# Changing a minibinder against a glutathione transferase

The target is glutathione transferase from Arcella intermedia.

Target sequence: MHYFDGPGRAEPIRVAFRMGNIPFEDVRIPRAEWPQKKATFPFGTVPVLEVNGKTLGNSNSILMYVGKLVGLLPDDVFQVAKVDEIMSVVEDFASASFPALRTASEEDKPKVMEDILKNKVPHYFGLLEKTATANGGAFAVGDKLTVADLKIWSLMLNLKMLTQDPQSIIDTVPKLSAINKAVQEKVDALPK

Starting binder: MIKIYVDEEDYFYEKLRAVLEYAEDNGMDELFDIARYLFMSFDDDDDDEIFDIAYFLYEYVRSQ

Computed backbone of the complex, before any changes:
């Protein structure tokens, strides 16, 4: 059984490294090799970061590490916890949504997708919008870009793949939409 | 040395999104629908044809 969590988990990590001008090698494991490679990773999942022979699993843990490394975490301890909080809610959405979609039969996928769009999206996107608004500032946690904003950006980018009417969702989450636009501008300005 | 280990699925989502954006920007409704179909048809039983089509569409988009 394929045990997997959702789209684009490594993308925020790659962007964080690029924003910090830190080179990395993107090691892509072919699908045919995955059953054999799975057991070699800390939790049987990817992404996995390797730094000088040491490994770190879990995309949120990796992103927190890279965020500290490249200056995408706040200095204040409580604000760091708020960054982690936002990233955890994004992960809760992914965990509640994508495993069911991936394991559903072709006959059942439309019903699973309807549940995601009518129930999971409004619930989790609403929680994220409320929390980011309550935190204040231009970004998810204050006035400076953090890895929480990269997670939100990744979440918002995949909206077109979830629904044919993304605007109806975007209209309900203006803070997340503003974050997405601001992050996208910074990403577009990065050297290729 | 820093390495990030990923599966091809993570890679494909970025590529499919690029195809979707190109199709939307150019009013190519059929291409848009194909890209969304590939996303919705992707499952853990693997379909090498799905991956091959996605690569082909991405390379087309990239060459424009």
């Amino acid at each position: 059984m394929h045990y997997f969590d959702g789209p684009g988990r490594a993308e925020p990590i790659r962007v964080a490294f690029r924003m910090g001008n830190i080179p990395f090698e993107d090691v892509r494991i072919p699908r045919a090799e995955w059953p054999q490679k799975k057991a070699t990773f800390p939790f049987g999942t990817v992404p996995v970061l390797e730094v000088n022979g040491k490994t770190l699993g879990n995309s949120n843990s990796i992103l927190m590490y890279v965020g500290k490394l490249v200056g995408l975490l706040p200095d204040d301890v409580f604000q760091v916890a708020k960054v982690d909080e936002i990233m955890s809610v994004v992960e809760d959405f992914a965990s509640a949504s994508f495993p069911a979609l991936r394991t559903a039969s072709e006959e059942d996928k439309p019903k699973v997708m309807e549940d995601i769009l009518k129930n999971k999206v409004p619930h989790y996107f609403g929680l994220l919008e409320k929390t980011a608004t309550a935190n204040g500032g231009a970004f998810a946690v204050g006035d400076k870009l953090t890895v929480a904003d990269l997670k939100i950006w990744s979440l918002m980018l995949n909206l077109k793949m979830l629904t044919q009417d993304p605007q109806s969702i975007i209209d309900t989450v203006p803070k997340l939409s503003a974050i997405n636009k601001a992050v996208q501008e910074k990403v577009d300005a990065l050297p290729k | 040395m820093i390495k990030i280990y990923v599966d091809e699925e993570d890679y494909f989502y970025e590529k499919l999104r690029a195809v979707l954006e190109y199709a939307e920007d150019n009013g190519m409704d059929e291409l848009f629908d194909i890209a969304r179909y590939l996303f919705m048809s992707f499952d853990d039983d693997d379909d090498d044809e799905i991956f091959d089509i996605a690569y082909f569409l991405y390379e087309y988009v990239r060459s424009q």

All structures and binding outcomes here are computed predictions, not laboratory measurements.

## Design 1

The changes p.Glu9Leu, p.Arg36Gln and p.Asp43Lys leave predicted affinity about as it is. Binder residue 9 trades a salt bridge with target Arg102 for packing on target Tyr3. Residue 36, in the second helix, stops packing on target Thr163 and Gln164 and hydrogen-bonds to the backbone of Lys160 and Thr163. Loop residue 43 sheds a like-charge pairing with target Glu106. Gains and losses may cancel, and the starting binder remains the baseline.

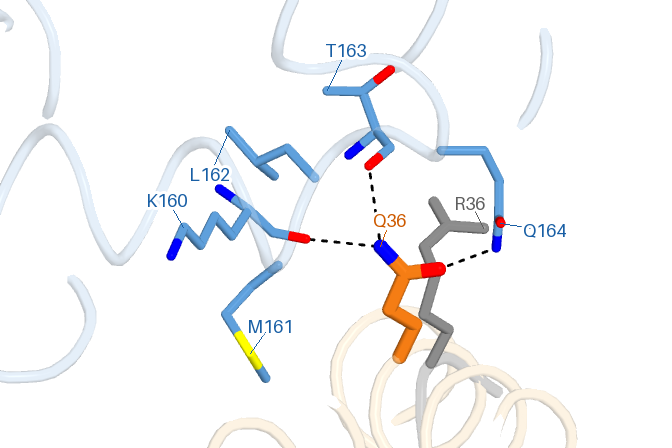
Binder p.Arg36Gln beside target Lys160, Thr163 and Gln164, with the old side chain gray, the new one orange and target residues blue. Dashes in these pictures mark polar contacts in a single prediction; the text counts only contacts that most of the models share.

## Design 2

There is reason to expect that p.Ile2Val, p.Glu9Asp and p.Glu14Asp make binding neither stronger nor weaker. On the binder's strand, valine still packs on target Phe17 and Phe24. In the first helix, residue 9 switches its salt bridge from target Arg102 to Arg31, while residue 14 stays between target Arg14 and the like-charged Glu11. The chemistry changes little, and the baseline stands.

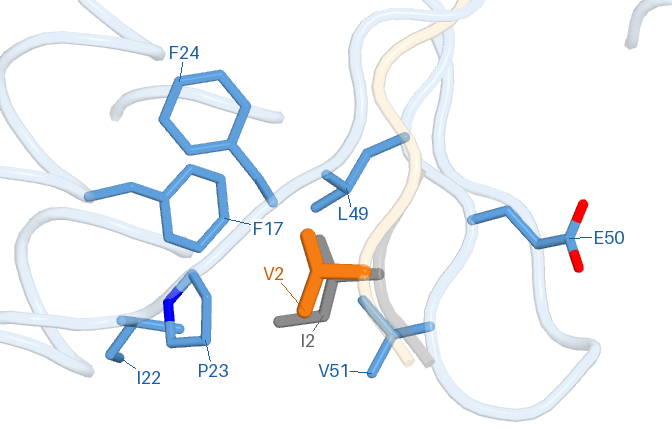
Binder p.Ile2Val near target Phe17 and Phe24.

## Design 3

The variant with p.Arg17Tyr and p.Met40Ile is predicted to enhance affinity. In the binder's first helix, residue 17 loses its salt bridge with target Glu11, keeps its contacts with Leu157 and Asn158, and adds packing on Met161. A ring with a hydroxyl plausibly suits this mix of greasy and polar neighbours. Binder Ile40 still packs on target Met113, and its backbone now hydrogen-bonds to Lys109. Neither change can be credited alone, and both enter the baseline.

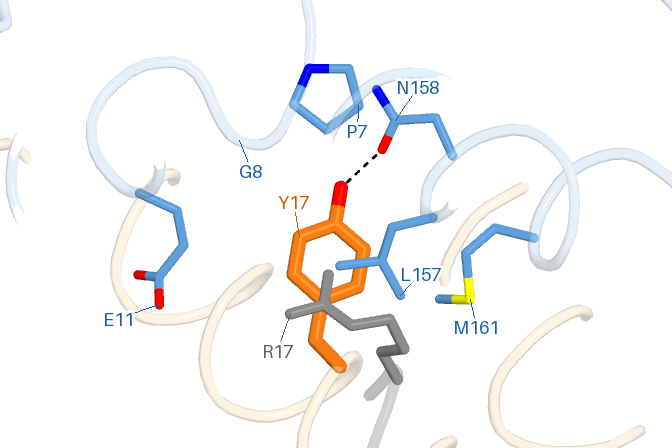
Binder p.Arg17Tyr among target Glu11, Leu157, Asn158 and Met161.

## Design 4

In terms of predicted binding, p.Met1Glu, p.Tyr13Phe and p.Leu20Gly together improve on the baseline. Binder residue 1 still holds target Asn52 through its backbone. Phe13 packs on target Pro7, as tyrosine does in the starting binder, but cannot hydrogen-bond to Arg102. Gly20 gives up leucine's packing on target Lys160 and Met161. Elsewhere, binder Glu14 pairs with target Arg14 and binder Asp33 bonds to target Gln164. The changed residues' contacts do not explain the gain. All three carry forward.

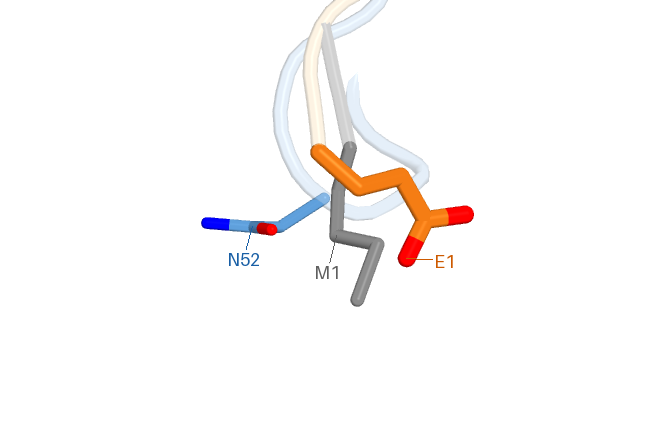
Binder p.Met1Glu next to target Asn52.

## Design 5

The pair p.Ile4Glu and p.Asp48Pro brings a predicted loss of affinity. Strand residue 4 keeps its backbone bonds but stops packing on target Phe17. Its new carboxylate reaches target Arg14, yet also sits near the acidic Glu11 and Asp26. In the binder's third helix, proline forfeits the salt bridge with target Arg31. Either change could be costly, and neither is kept.

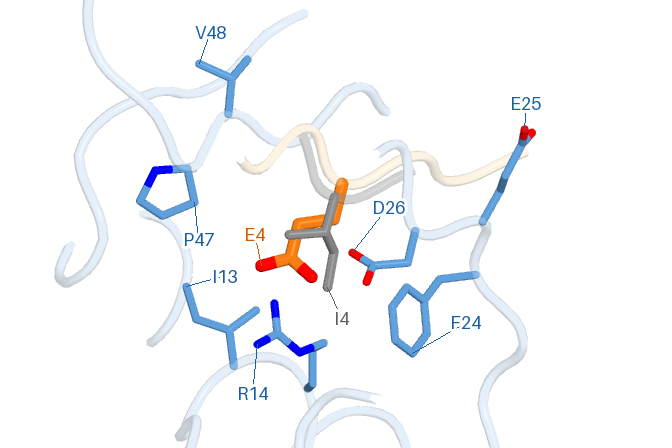
Binder p.Ile4Glu near target Arg14, Phe24 and Asp26.

## Design 6

Combining p.Ile2Thr, p.Glu8Leu and p.Phe51Leu weakens predicted affinity. Binder Thr2 keeps isoleucine's contacts but brings a hydroxyl to target Phe17 and Phe24. Binder Leu8 loses glutamate's salt bridge with target Arg28 and its packing on Arg28 and Pro30. Binder Leu51 only grazes target Arg31, where phenylalanine packs. A looser hold on this stretch may be responsible. The baseline is unchanged.

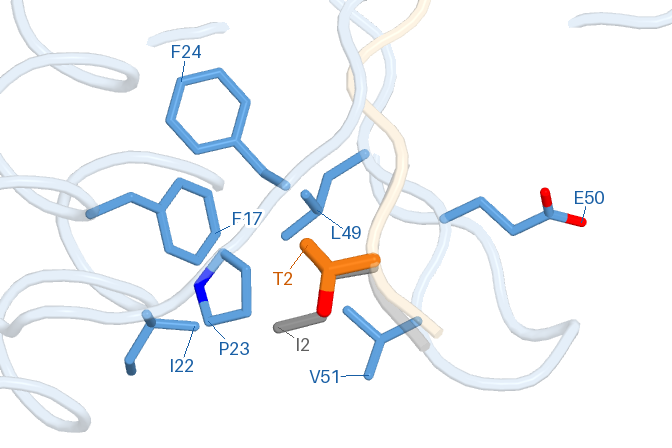
Binder p.Ile2Thr near target Phe17 and Phe24.

## Design 7

With p.Lys3Asp and p.Glu24Lys, binding is expected to be much weaker. On the binder's strand, aspartate replaces lysine's packing on target Glu50 with a like-charge pairing. In the first helix, residue 24 loses its salt bridge with target Lys160 and bonds only to its backbone. Both reversals put like charges together, a likely cause of the drop. Both are discarded.

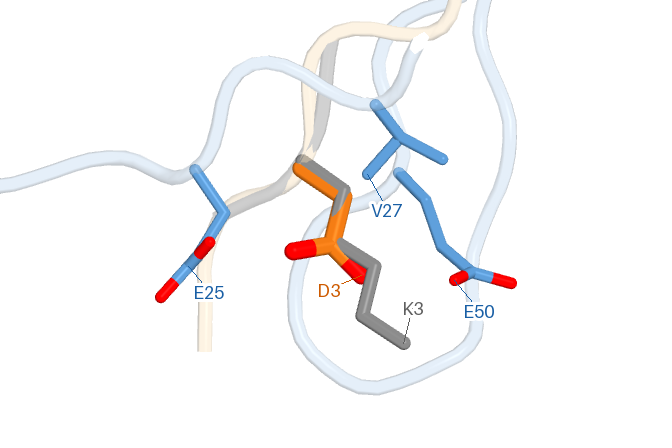
Binder p.Lys3Asp beside target Val27 and Glu50.

## Design 8

On its own, p.Asp43Lys is predicted to be affinity-neutral. The binder's loop aspartate hardly reaches target Arg102, whereas lysine packs on it and hydrogen-bonds to the backbone of Ala104. Meanwhile, binder Ile40 loses its bond to target Lys109. This position seems to tolerate either charge, and the baseline keeps aspartate.

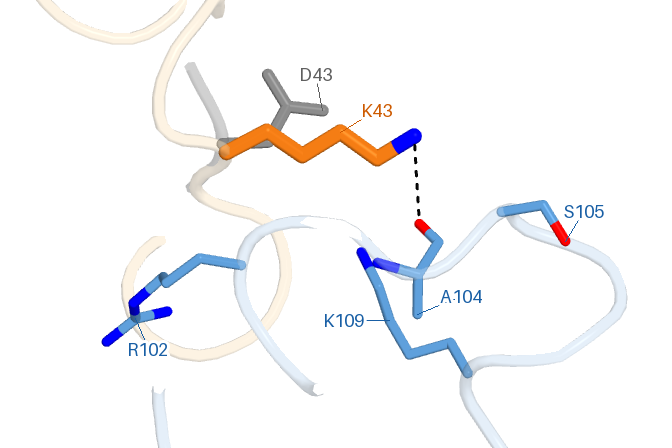
Binder p.Asp43Lys near target Arg102 and Ala104.

## Design 9

In predicted binding, p.Ile40Glu is a large step backward. Like isoleucine, glutamate in the binder's second helix packs on target Met113 and bonds through its backbone to Lys109. However, it puts a charge among target Leu101, Met113, Met161 and Leu162. Stripping water from a carboxylate there is probably expensive, a cost that neither methionine nor isoleucine pays. Isoleucine stays.

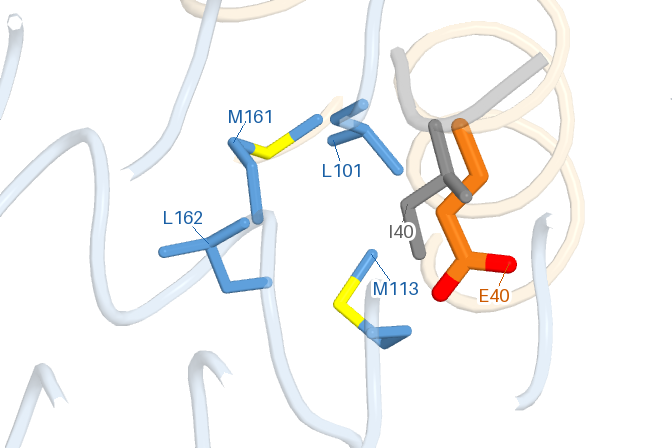
Binder p.Ile40Glu among target Leu101, Met113, Met161 and Leu162.

## Design 10

For p.Glu24Ile with p.Ser41Asn, the prediction is a loss of affinity. Binder Ile24 gives up the salt bridge with target Lys160 and finds no lasting partner. Binder residue 41 only brushes target Lys109, before and after. The missing bridge is the likelier cause, consistent with design 7, though binder Arg36 and Ile40 also lose hydrogen bonds. The baseline holds.

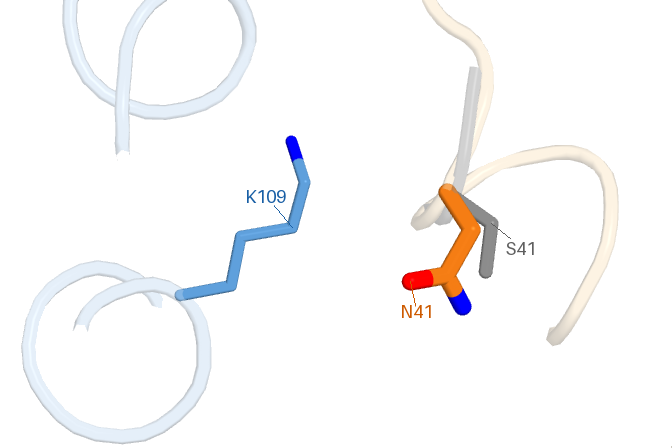
Binder p.Ser41Asn near target Lys109.

## Design 11

Together, p.Phe32Leu and p.Phe39Arg greatly weaken predicted affinity. Both lie in the binder's second helix. Residue 32 loses only a glancing contact with target Lys160 and Met161. Phe39, however, packs on target Pro7, Phe98, Met161 and Leu162, and arginine retains only Met161. Replacing a ring with a charge in this hydrophobic pocket probably does most of the damage. Neither change is kept.

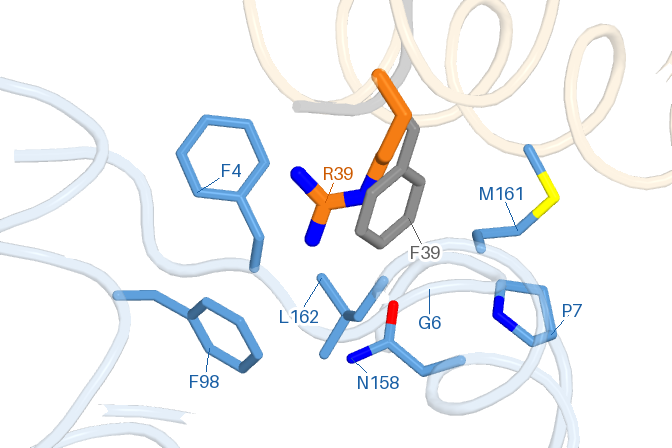
Binder p.Phe39Arg near target Pro7, Phe98, Met161 and Leu162.

## Design 12

There is reason to expect that p.Glu14Leu makes binding stronger. In the binder's first helix, glutamate forms a salt bridge with target Arg14 but also presses against the like-charged Glu11. Leucine keeps the packing on Glu11 without either charge interaction, and binder Tyr11 gains contact with target Asp26. Relieving the repulsion seems worth more than the bridge, which fits aspartate bringing no evident gain in design 2. Leucine joins the baseline.

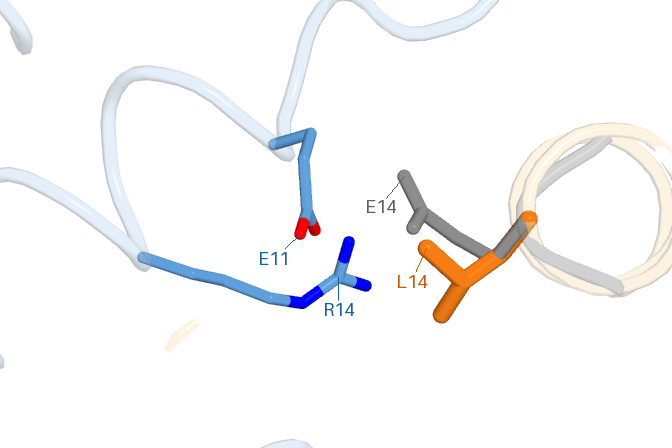
Binder p.Glu14Leu beside target Glu11 and Arg14.

## Design 13

The variant with p.Phe32Tyr and p.Ser41Asn is affinity-neutral in the predictions. Tyrosine turns binder residue 32's marginal contact into a hydrogen bond with the backbone of target Lys160. Binder Asn41, like serine, scarcely meets target Lys109, and binder Asp33 stops packing on target Gln164. The baseline stays.

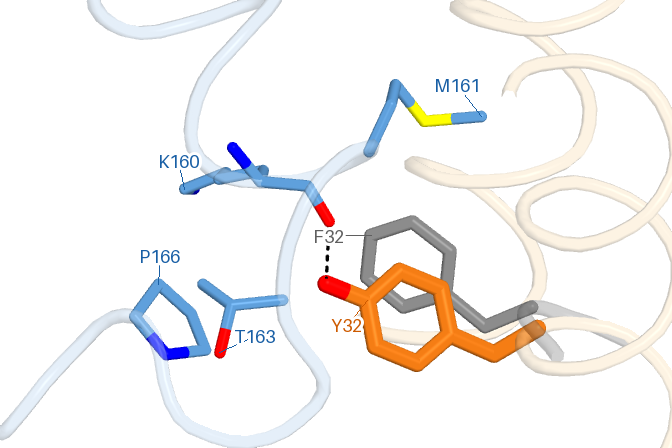
Binder p.Phe32Tyr near target Lys160 and Met161.

## Design 14

Taken alone, p.Phe32Tyr is neither a gain nor a loss in predicted binding. The bond to target Lys160 forms again, but binder Arg36 shifts its own backbone partner from Lys160 to Met161 and Leu162, and binder Asp33 releases target Gln164. These exchanges may balance, and phenylalanine stays. Comparison with design 13 suggests that p.Ser41Asn matters little, pointing again to residue 24 in design 10.

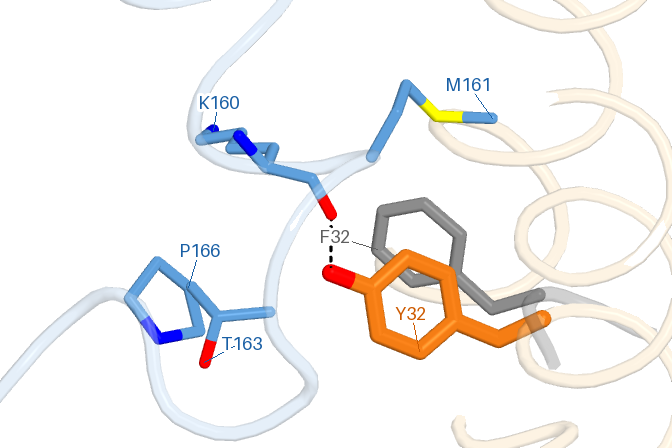
Binder p.Phe32Tyr with target Lys160, Met161 and Thr163.

## Design 15

The combination of p.Gly20Leu, p.Arg36Gln and p.Asp43Lys is predicted to lose affinity. Binder Leu20 restores packing on target Lys160 and Met161. Binder Gln36 keeps arginine's hydrogen bonds but loses its packing on target Thr163 and Gln164, while binder Lys43 bonds to the backbone of target Ala104. Lysine is neutral in design 8, so residue 20 or 36 is the likelier culprit, although the contacts cannot settle which. None is kept.

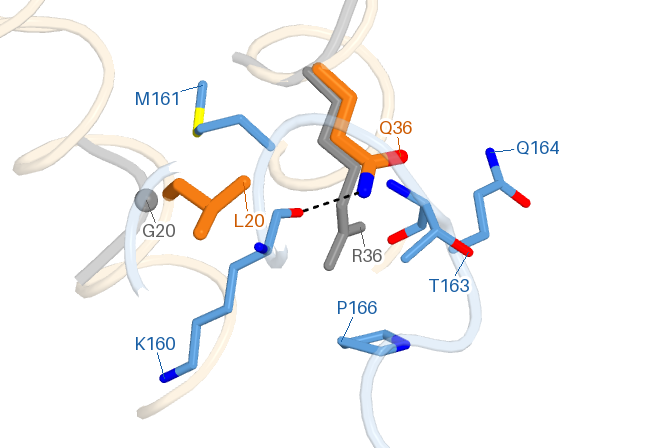
Binder p.Arg36Gln and p.Gly20Leu near target Lys160, Met161, Thr163 and Gln164.

## The resulting binder

Design 12 is the best overall, with a confidently modelled interface and far better predicted binding than the start. It carries p.Met1Glu, p.Tyr13Phe, p.Glu14Leu, p.Arg17Tyr, p.Leu20Gly and p.Met40Ile.

Final binder: EIKIYVDEEDYFFLKLYAVGEYAEDNGMDELFDIARYLFISFDDDDDDEIFDIAYFLYEYVRSQ

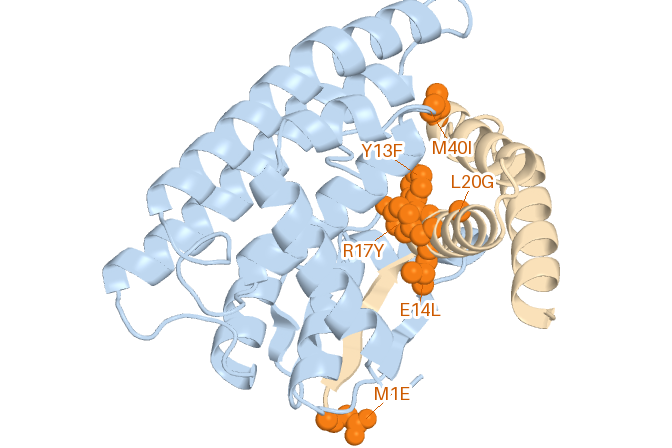
The final complex, with the target pale blue, the binder pale orange and side chains that differ from the start as orange spheres.

## What this target wants

The predictions favor a binder strand whose backbone pairs with target Glu25, Val27, Ile29, Val48 and Glu50, with hydrophobic residues at binder positions 2 and 4 against target Phe17 and Phe24. They also favor covering the patch around target Met161 and Met113, using binder Tyr17, an aromatic ring at 39 and a nonpolar side chain at 40. Beside target Glu11, binder position 14 does better with leucine than with an acid.

Around these sites, the favored designs keep binder Glu8, Glu24 and Asp48 opposite target Arg28, Lys160 and Arg31, and binder Lys3 beside target Glu50. They also keep binder Gly20 and Arg36. These preferences are less certain because they come from combined changes. Binder positions 41 and 43 appear tolerant, and 32 accepts phenylalanine or tyrosine.

The predictions argue against charge at hydrophobic sites, most clearly at binder position 40, and against placing like charges together. An added hydrogen bond or salt bridge does not by itself ensure better predicted binding.